The target is a death domain-containing protein from Paenibacillaceae, with the sequence: MPTSCCHTVFTKEERFEYKNIWRELELRRISITEIEKGYQYLFPDDSETLRLLNEWIGMERRCCPFLTFTMIANNEDKAIRLQLTGNEEVKACLQNEIDENIKVLTTLSKETNSTC

The starting binder is an antibody Fv, with the sequence: VH: QVQLQQSGPRLVRPSQTLSLTCAISGDSISRRFIPWSWIRQSPSRGLEWLGRTYYSGSFRDDYAVSVKSRITVNPDTSRNQFTLQLNSVTPEDTALYYCARPEASEYSSYAYFAYWGQGTLVTVSS VL: QSALTQPASVSGSPGQSITISCTGTSSDFAYFNFVSWYQQHPDKAPKVLLYEVSKRASGVSSRFSGSKSGNTASLTISGLQAEDQADYHCSSLANARTLVFGGGTKLTVL

Here is the predicted structure of the unmutated complex.
Amino acid sequence: MPTSCCHTVFTKEERFEYKNIWRELELRRISITEIEKGYQYLFPDDSETLRLLNEWIGMERRCCPFLTFTMIANNEDKAIRLQLTGNEEVKACLQNEIDENIKVLTTLSKETNSTC
Amino acid sequence: QVQLQQSGPRLVRPSQTLSLTCAISGDSISRRFIPWSWIRQSPSRGLEWLGRTYYSGSFRDDYAVSVKSRITVNPDTSRNQFTLQLNSVTPEDTALYYCARPEASEYSSYAYFAYWGQGTLVTVSS
Amino acid sequence: QSALTQPASVSGSPGQSITISCTGTSSDFAYFNFVSWYQQHPDKAPKVLLYEVSKRASGVSSRFSGSKSGNTASLTISGLQAEDQADYHCSSLANARTLVFGGGTKLTVL
Repeated sequence: MPTSCCHTVFTKEERFEYKNIWRELELRRISITEIEKGYQYLFPDDSETLRLLNEWIGMERRCCPFLTFTMIANNEDKAIRLQLTGNEEVKACLQNEIDENIKVLTTLSKETNSTC
Repeated sequence: QVQLQQSGPRLVRPSQTLSLTCAISGDSISRRFIPWSWIRQSPSRGLEWLGRTYYSGSFRDDYAVSVKSRITVNPDTSRNQFTLQLNSVTPEDTALYYCARPEASEYSSYAYFAYWGQGTLVTVSS
Repeated sequence: QSALTQPASVSGSPGQSITISCTGTSSDFAYFNFVSWYQQHPDKAPKVLLYEVSKRASGVSSRFSGSKSGNTASLTISGLQAEDQADYHCSSLANARTLVFGGGTKLTVL
């Protein structure tokens, strides 16, 4: 799918690291909400979560250049919000990826057939 | 406006399955990510969250550890309702049962309960 | 079997401010800032007052306020009124996807 994330830009070692980072983030994820142009994830406000999000965003931008990433770390909210946004085609792709990522995280996706 | 209407039997024998239904009006059970919960209240344990279901491509569930081996929350999209099933009940499962959900909001943690059913007192007794 | 500890009862006179505590025994409670508070009158379902520690639900008086420091969350009711006599429950995430309630506090307005 031309708007889907292409993990073939990652080395084998980077794909393993990516899956581990995302697994850790998903264990910490509190909620997902739909927003106008995408989806928002809610996470606990702590330094390890922030570090994981920064690493994940750095990797994801290489794979999925069509996404806009907004991270909000507001001390008054005491939560970290990650918004993933794009056009309508991107939002539809995000919905499918969210459905896949909410499956049991022990499903280590075999992304050998990603198309870019 | 969201309304939650409960129904189900009020007397269940030990070892049987307790089954309660929560009918939804004003919103859809398949509205993505909104969790639909069951909560019970007894004098000995106060309020207890039992579990929830939410839709994301399919229905997903989360259950309290204390009841995880006995509980199922069943969505029914055609009737816009969800059912609590609690297997192998004992008199300790006697409680006032509620269904509940949070307000739908872009900025919500969904970790609270804004809408509540009217409550169903279930007695587990021989 | 509550993971959250509340005093069994508190009392106050009309016009006073009172505070109800909610203390977590789980290591995760200090970590999460997702505490909610409920008022419950006799024979009624609980009604949410506050969520996410200090955010008031729609239609809830500004007399109700909340805070959290470390492993203790607090509900404060200022300008106590007779109709505030009720049971009060706290709730929090037990982990990212499951929730627990406190044992409840009976507030008596004398």

Residues are numbered sequentially along each chain, not by an antibody scheme. All structures and outcomes described here are computational predictions, and none has experimental confirmation.

The site spans strands, helices and loops of the target. In the starting model, CDR-H3 makes backbone hydrogen bonds to the target's strand residues S31, T33, Q40 and R81. CDR-H1 and CDR-H2 meet the target helix that carries Q95, I98 and D99, while the light chain gathers around target R28, I30, L42 and P44.

## Variant 1: light-chain A96Y

Engineered into the starting design, light-chain A96Y is predicted to tighten binding. The alanine, in CDR-L3, touches only target R28, whereas the tyrosine also reaches target L27 and P44. Its neighbour, light-chain R97, loses a salt bridge to target E26 but settles against target I30. The broader surface covered by the ring probably accounts for the gain, and the edit is carried forward.

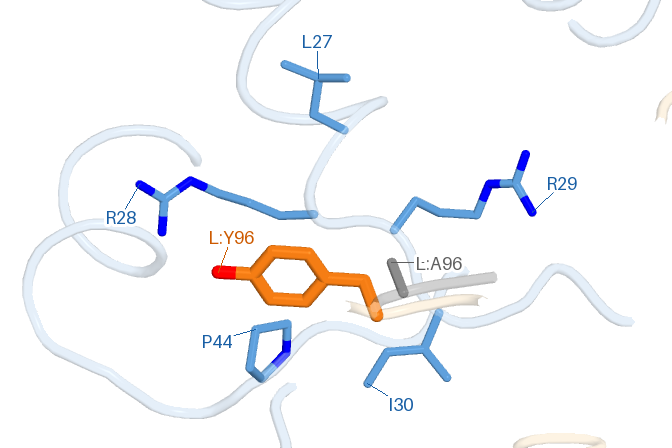
Light-chain A96Y near target L27, R28 and P44, with the old side chain in gray, the new one in orange and target residues in blue. Dashes in these pictures mark polar contacts in a single prediction; only those that persist from model to model count as bonds in the text.

## Variant 2: heavy-chain S56L

Computationally, the variant carrying heavy-chain S56L binds comparably to the best design so far. This CDR-H2 serine hydrogen-bonds to target D99, and leucine exchanges that bond for nonpolar contact with target I32 and I102. Other contacts lapse, including that of heavy-chain F33 with target I98. Gains and losses appear to cancel, and the serine stays.

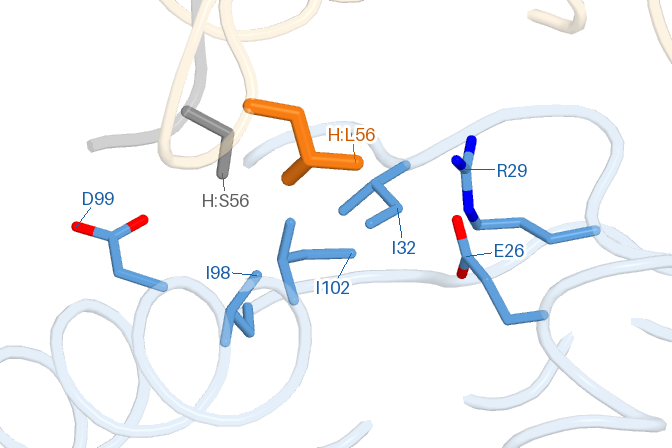
Heavy-chain S56L with target I32, D99 and I102.

## Variant 3: heavy-chain R60Y

For heavy-chain R60Y, the model predicts greatly improved binding. The CDR-H2 arginine lies against target I102 and K103 and hydrogen-bonds to the backbone of target D99. Tyrosine engages the target helix further along, resting on I102 and T106 and bonding to the backbone of K103. An aromatic ring plausibly suits this partly nonpolar surface, and it also removes a positive charge beside a target lysine. The edit is kept.

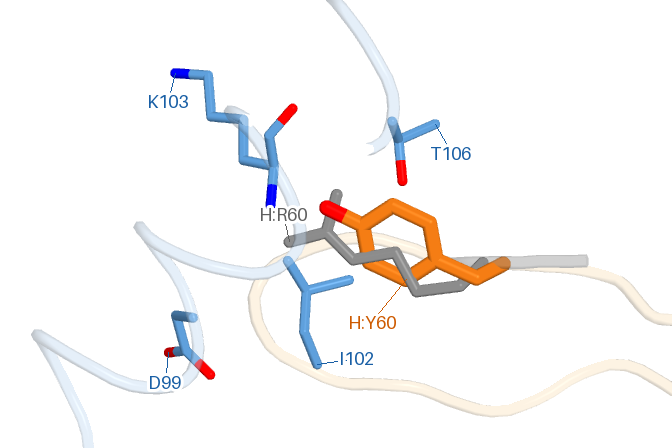
Heavy-chain R60Y with target D99, I102, K103 and T106.

## Variant 4: heavy-chain E106D/Y107F, light-chain R97E

Introduced together, heavy-chain E106D/Y107F and light-chain R97E are predicted to loosen binding severely. Beforehand, heavy-chain E106 in CDR-H3 makes a backbone hydrogen bond to target T33 and leans on target I35, while heavy-chain Y107 only grazes the surface. Light-chain R97 in CDR-L3 bonds to the target backbone at E26 and R29.

The variant cannot be placed reliably on the target, so its contacts are unknown. A glutamate side chain cannot donate hydrogen bonds as arginine does, which may matter, but no single edit can be blamed. All three are dropped.

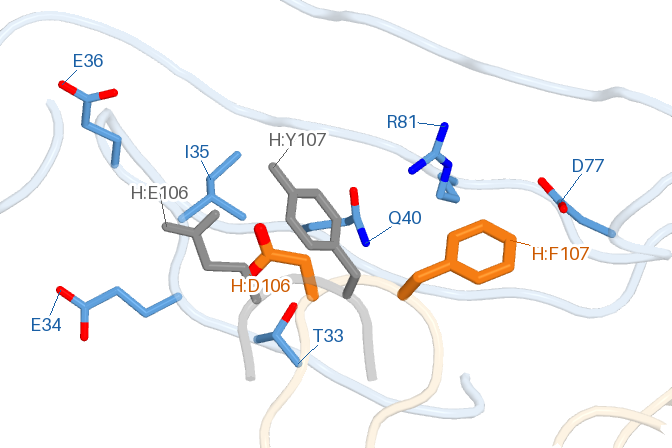
Heavy-chain E106D/Y107F with target T33, I35, Q40 and R81.

## Variant 5: heavy-chain F33T

With heavy-chain F33T, computed binding compares very unfavorably with the best design so far. The CDR-H1 phenylalanine sits against target I32, Y39 and I98, a hydrophobic patch where strands meet helix. The threonine variant yields no dependable binding arrangement. A small, polar side chain probably cannot cover this patch, and the edit is rejected.

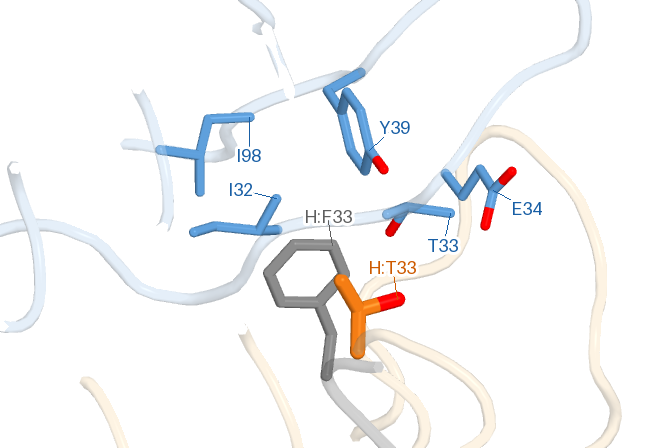
Heavy-chain F33T with target I32, Y39 and I98.

## Variant 6: light-chain R97W

The prediction for light-chain R97W is strongly impaired binding. Despite lying near the positive charge of target R29, the arginine bonds to the target backbone at E26 and R29 and rests against R29 and I30. Tryptophan finds no lasting contact, and light-chain Y31 loses its hold on target D45.

Gains elsewhere, including a salt bridge from light-chain E52 to target R81, do not compensate. The arginine's interactions seem to outweigh any repulsion, and it is retained.

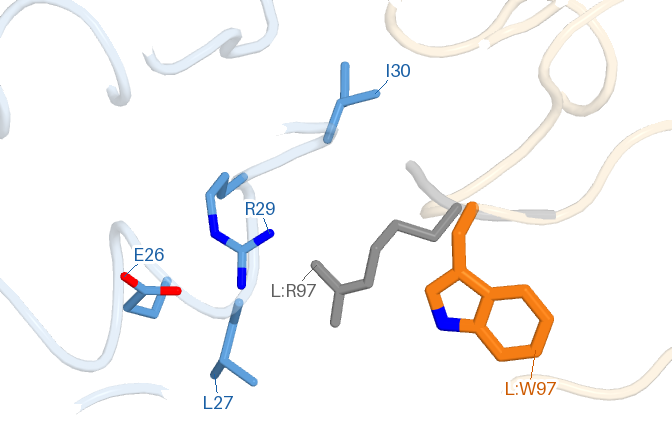
Light-chain R97W with target E26, R29 and I30.

## Variant 7: heavy-chain S108D/S109N, light-chain Y96A

Built into the best design so far, heavy-chain S108D/S109N and light-chain Y96A weaken predicted binding sharply. In CDR-H3, heavy-chain S108 makes a backbone hydrogen bond to target S31, whereas the aspartate merely brushes target T33. Heavy-chain position 109 is marginal with either residue. Light-chain position 96 gives up target L27, R28 and P44 for I30 alone.

Disturbed pairing with the target strand and removal of the ring could both contribute, but their effects are not separated. The variant is set aside.

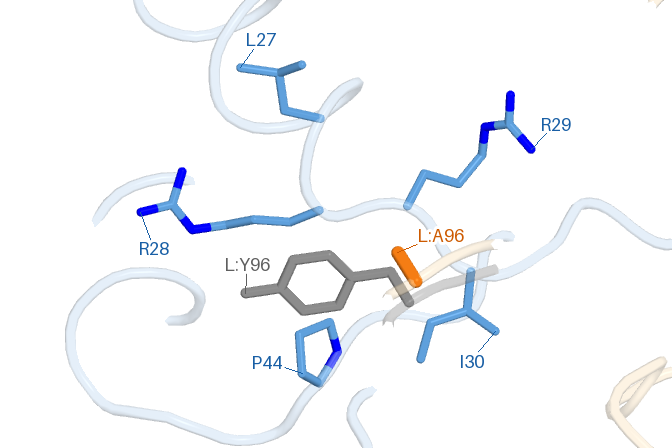
Light-chain Y96A with target L27, R28, I30 and P44.

## Variant 8: heavy-chain R32G

In the model, the variant carrying heavy-chain R32G binds far less favorably than the best design so far. This CDR-H1 arginine forms a salt bridge with target D99, and it both hydrogen-bonds to and lies along target Q95. Glycine has no side chain for either role and may also make the loop more flexible. No trustworthy complex emerges, which suggests that the arginine anchors the binder to the helix. The edit is not kept.

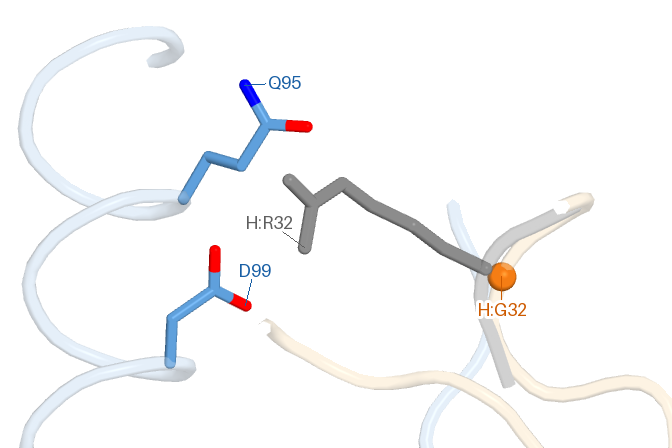
Heavy-chain R32G, superimposed on the earlier design's pose, with target Q95 and D99.

## Variant 9: heavy-chain F33Y, light-chain F29E/Y96A

For heavy-chain F33Y with light-chain F29E/Y96A, the model returns improved binding. The new tyrosine keeps the phenylalanine's contacts with target I32, Y39 and I98. Light-chain position 29, in CDR-L1, has no persistent target contact before or after, and light-chain A96 touches target R28 and I30 in place of L27, R28 and P44.

CDR-L1 also rearranges its contacts: light-chain A30 meets target P44, and light-chain Y31 gains target I30 while leaving D45. This may offset the smaller residue in CDR-L3, although the contacts do not show which edit supplies the gain. All three are carried forward.

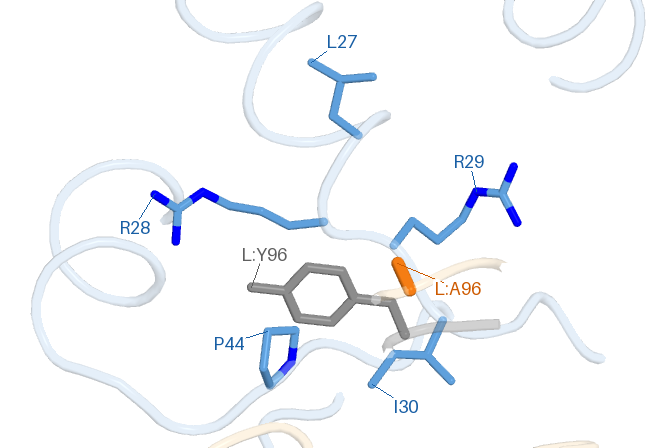
Light-chain Y96A with target R28, I30 and P44.

## Variant 10: heavy-chain S56Y

Placed in the best design so far, heavy-chain S56Y is expected to loosen binding. The serine's hydrogen bond to target D99 gives way to one with target R29, and the ring lies against target R29, I32 and I102. Meanwhile, heavy-chain G57 loses its backbone bond to target D99, heavy-chain Y110 leaves target S31, and light-chain K55 loses a salt bridge to target D77.

Since leucine is tolerated here, the larger ring may be shifting the binder rather than simply costing a hydrogen bond. Serine is retained.

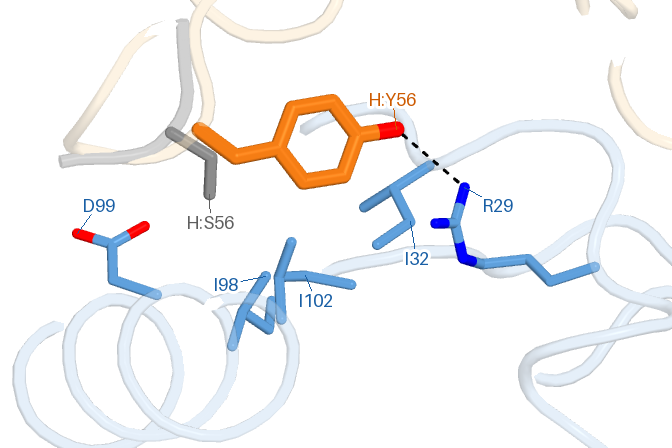
Heavy-chain S56Y with target R29, I32, D99 and I102.

## Variant 11: heavy-chain Y54A

Computationally, heavy-chain Y54A leaves binding about level with the best design so far. The CDR-H2 tyrosine only skims target I102, and alanine makes no stable contact, consistent with a peripheral position. The hydrogen bonds from heavy-chain R32 to target Q95 and from heavy-chain G57 to target D99 also disappear, so neither seems essential. The edit is not adopted.

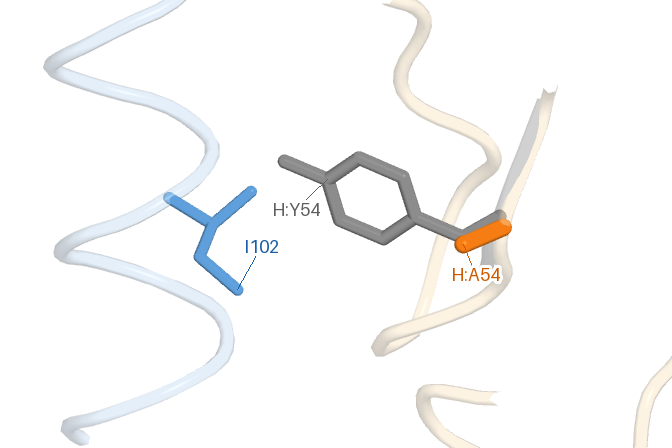
Heavy-chain Y54A with target I102.

## Variant 12: heavy-chain S109L/Y110N, light-chain Y31V

Modelling of heavy-chain S109L/Y110N with light-chain Y31V indicates greatly impaired binding. In CDR-H3, the leucine firms up a glancing contact with target L42, but the asparagine keeps only S31 of the tyrosine's target partners, S31 and T33. In CDR-L1, valine loses the ring's contacts with target I30 and P44.

The backbone bonds of heavy-chain E106 to target T33 and heavy-chain S108 to target S31 vanish too. The tyrosines may help seat the binder against the strand, though neither is tested alone. None of the edits is kept.

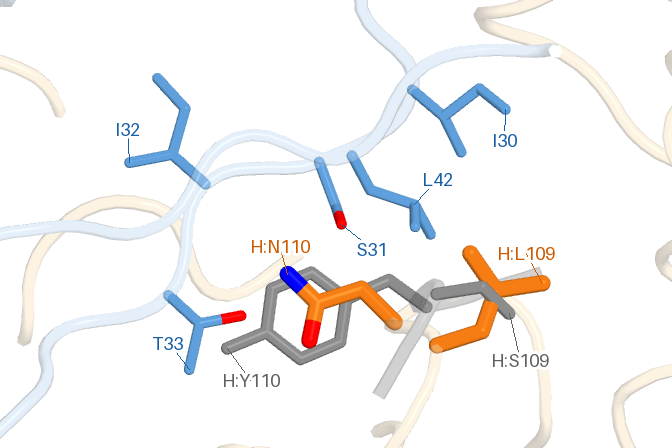
Heavy-chain S109L/Y110N with target S31, T33 and L42.

## Variant 13: heavy-chain S56I/E106W, light-chain A96I

Added to the best design so far, heavy-chain S56I/E106W and light-chain A96I are predicted to weaken binding greatly. Heavy-chain I56 trades the bond to target D99 for contact with target I102. Heavy-chain W106 preserves the backbone bonds to target T33 and Q40 and lies against Q40 as well as I35. Light-chain I96 meets the same target residues as alanine.

Elsewhere, heavy-chain Y33 loses target I98 and light-chain A30 loses target P44. The combined bulk may disturb the fit, but the contacts do not clearly explain so large a decline. The variant is discarded.

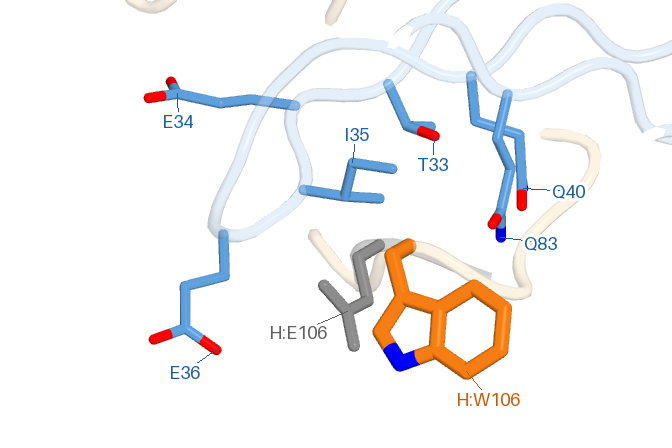
Heavy-chain E106W with target T33, I35 and Q40.

## Variant 14: heavy-chain R32D

With heavy-chain R32D, computed binding falls far below that of the best design so far. The arginine's contacts with target Q95 and D99 have no assignable replacements, because the variant's position on the target is uncertain. Aspartate could repel target D99, but glycine also fares very poorly, so loss of the arginine may be explanation enough. The edit is dropped.

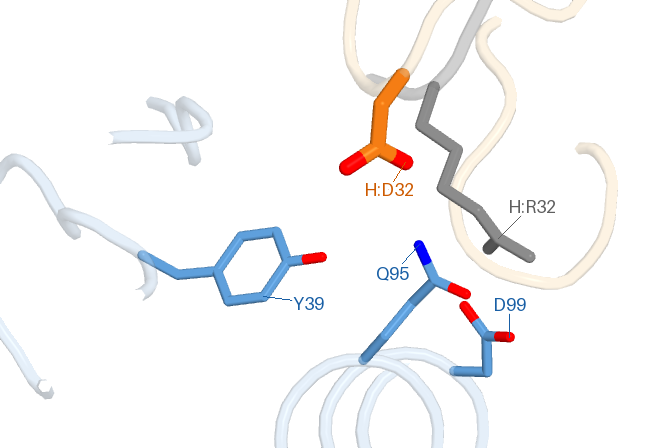
Heavy-chain R32D, superimposed on the earlier design's pose, with target Y39, Q95 and D99.

## The best design and the target's preferences

Variant 9 is the best overall, with far better predicted binding than the start and a confidently modelled interface. It differs from the start by heavy-chain F33Y/R60Y and light-chain F29E.

Its sequence is: VH: QVQLQQSGPRLVRPSQTLSLTCAISGDSISRRYIPWSWIRQSPSRGLEWLGRTYYSGSFYDDYAVSVKSRITVNPDTSRNQFTLQLNSVTPEDTALYYCARPEASEYSSYAYFAYWGQGTLVTVSS VL: QSALTQPASVSGSPGQSITISCTGTSSDEAYFNFVSWYQQHPDKAPKVLLYEVSKRASGVSSRFSGSKSGNTASLTISGLQAEDQADYHCSSLANARTLVFGGGTKLTVL

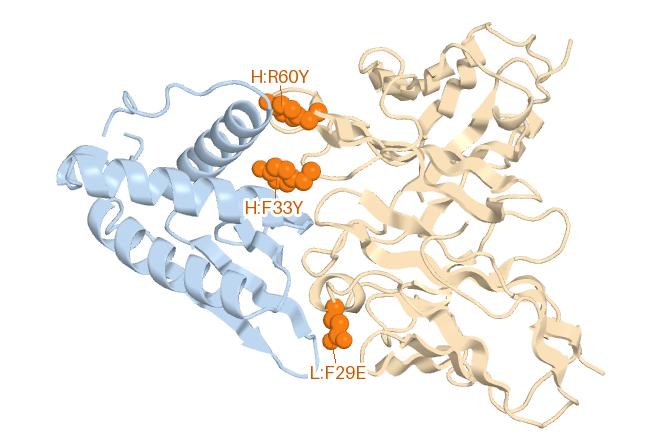
The final complex, with the target in pale blue, the binder in pale orange and side chains that differ from the start as orange spheres.

The predictions favor a binder that holds the target helix with both charge and aromatic surface. This means arginine at heavy-chain 32 for target D99, phenylalanine or tyrosine at heavy-chain 33 for target I32, Y39 and I98, and tyrosine at heavy-chain 60 for target I102, K103 and T106. They also favor arginine at light-chain 97, bonded to the target backbone at E26 and R29. Combined edits suggest, less directly, preserving the CDR-H3 backbone bonds to target S31 and T33, along with the tyrosines at heavy-chain 110 and light-chain 31.

Other positions allow more latitude. Heavy-chain 54 tolerates alanine, heavy-chain 56 accepts serine or leucine, and light-chain 96 benefits from tyrosine as a single edit, although the best design has alanine there. The predictions argue against removing either key arginine, placing a small polar residue at heavy-chain 33, or putting tyrosine at heavy-chain 56, where new local contacts come with losses across the interface.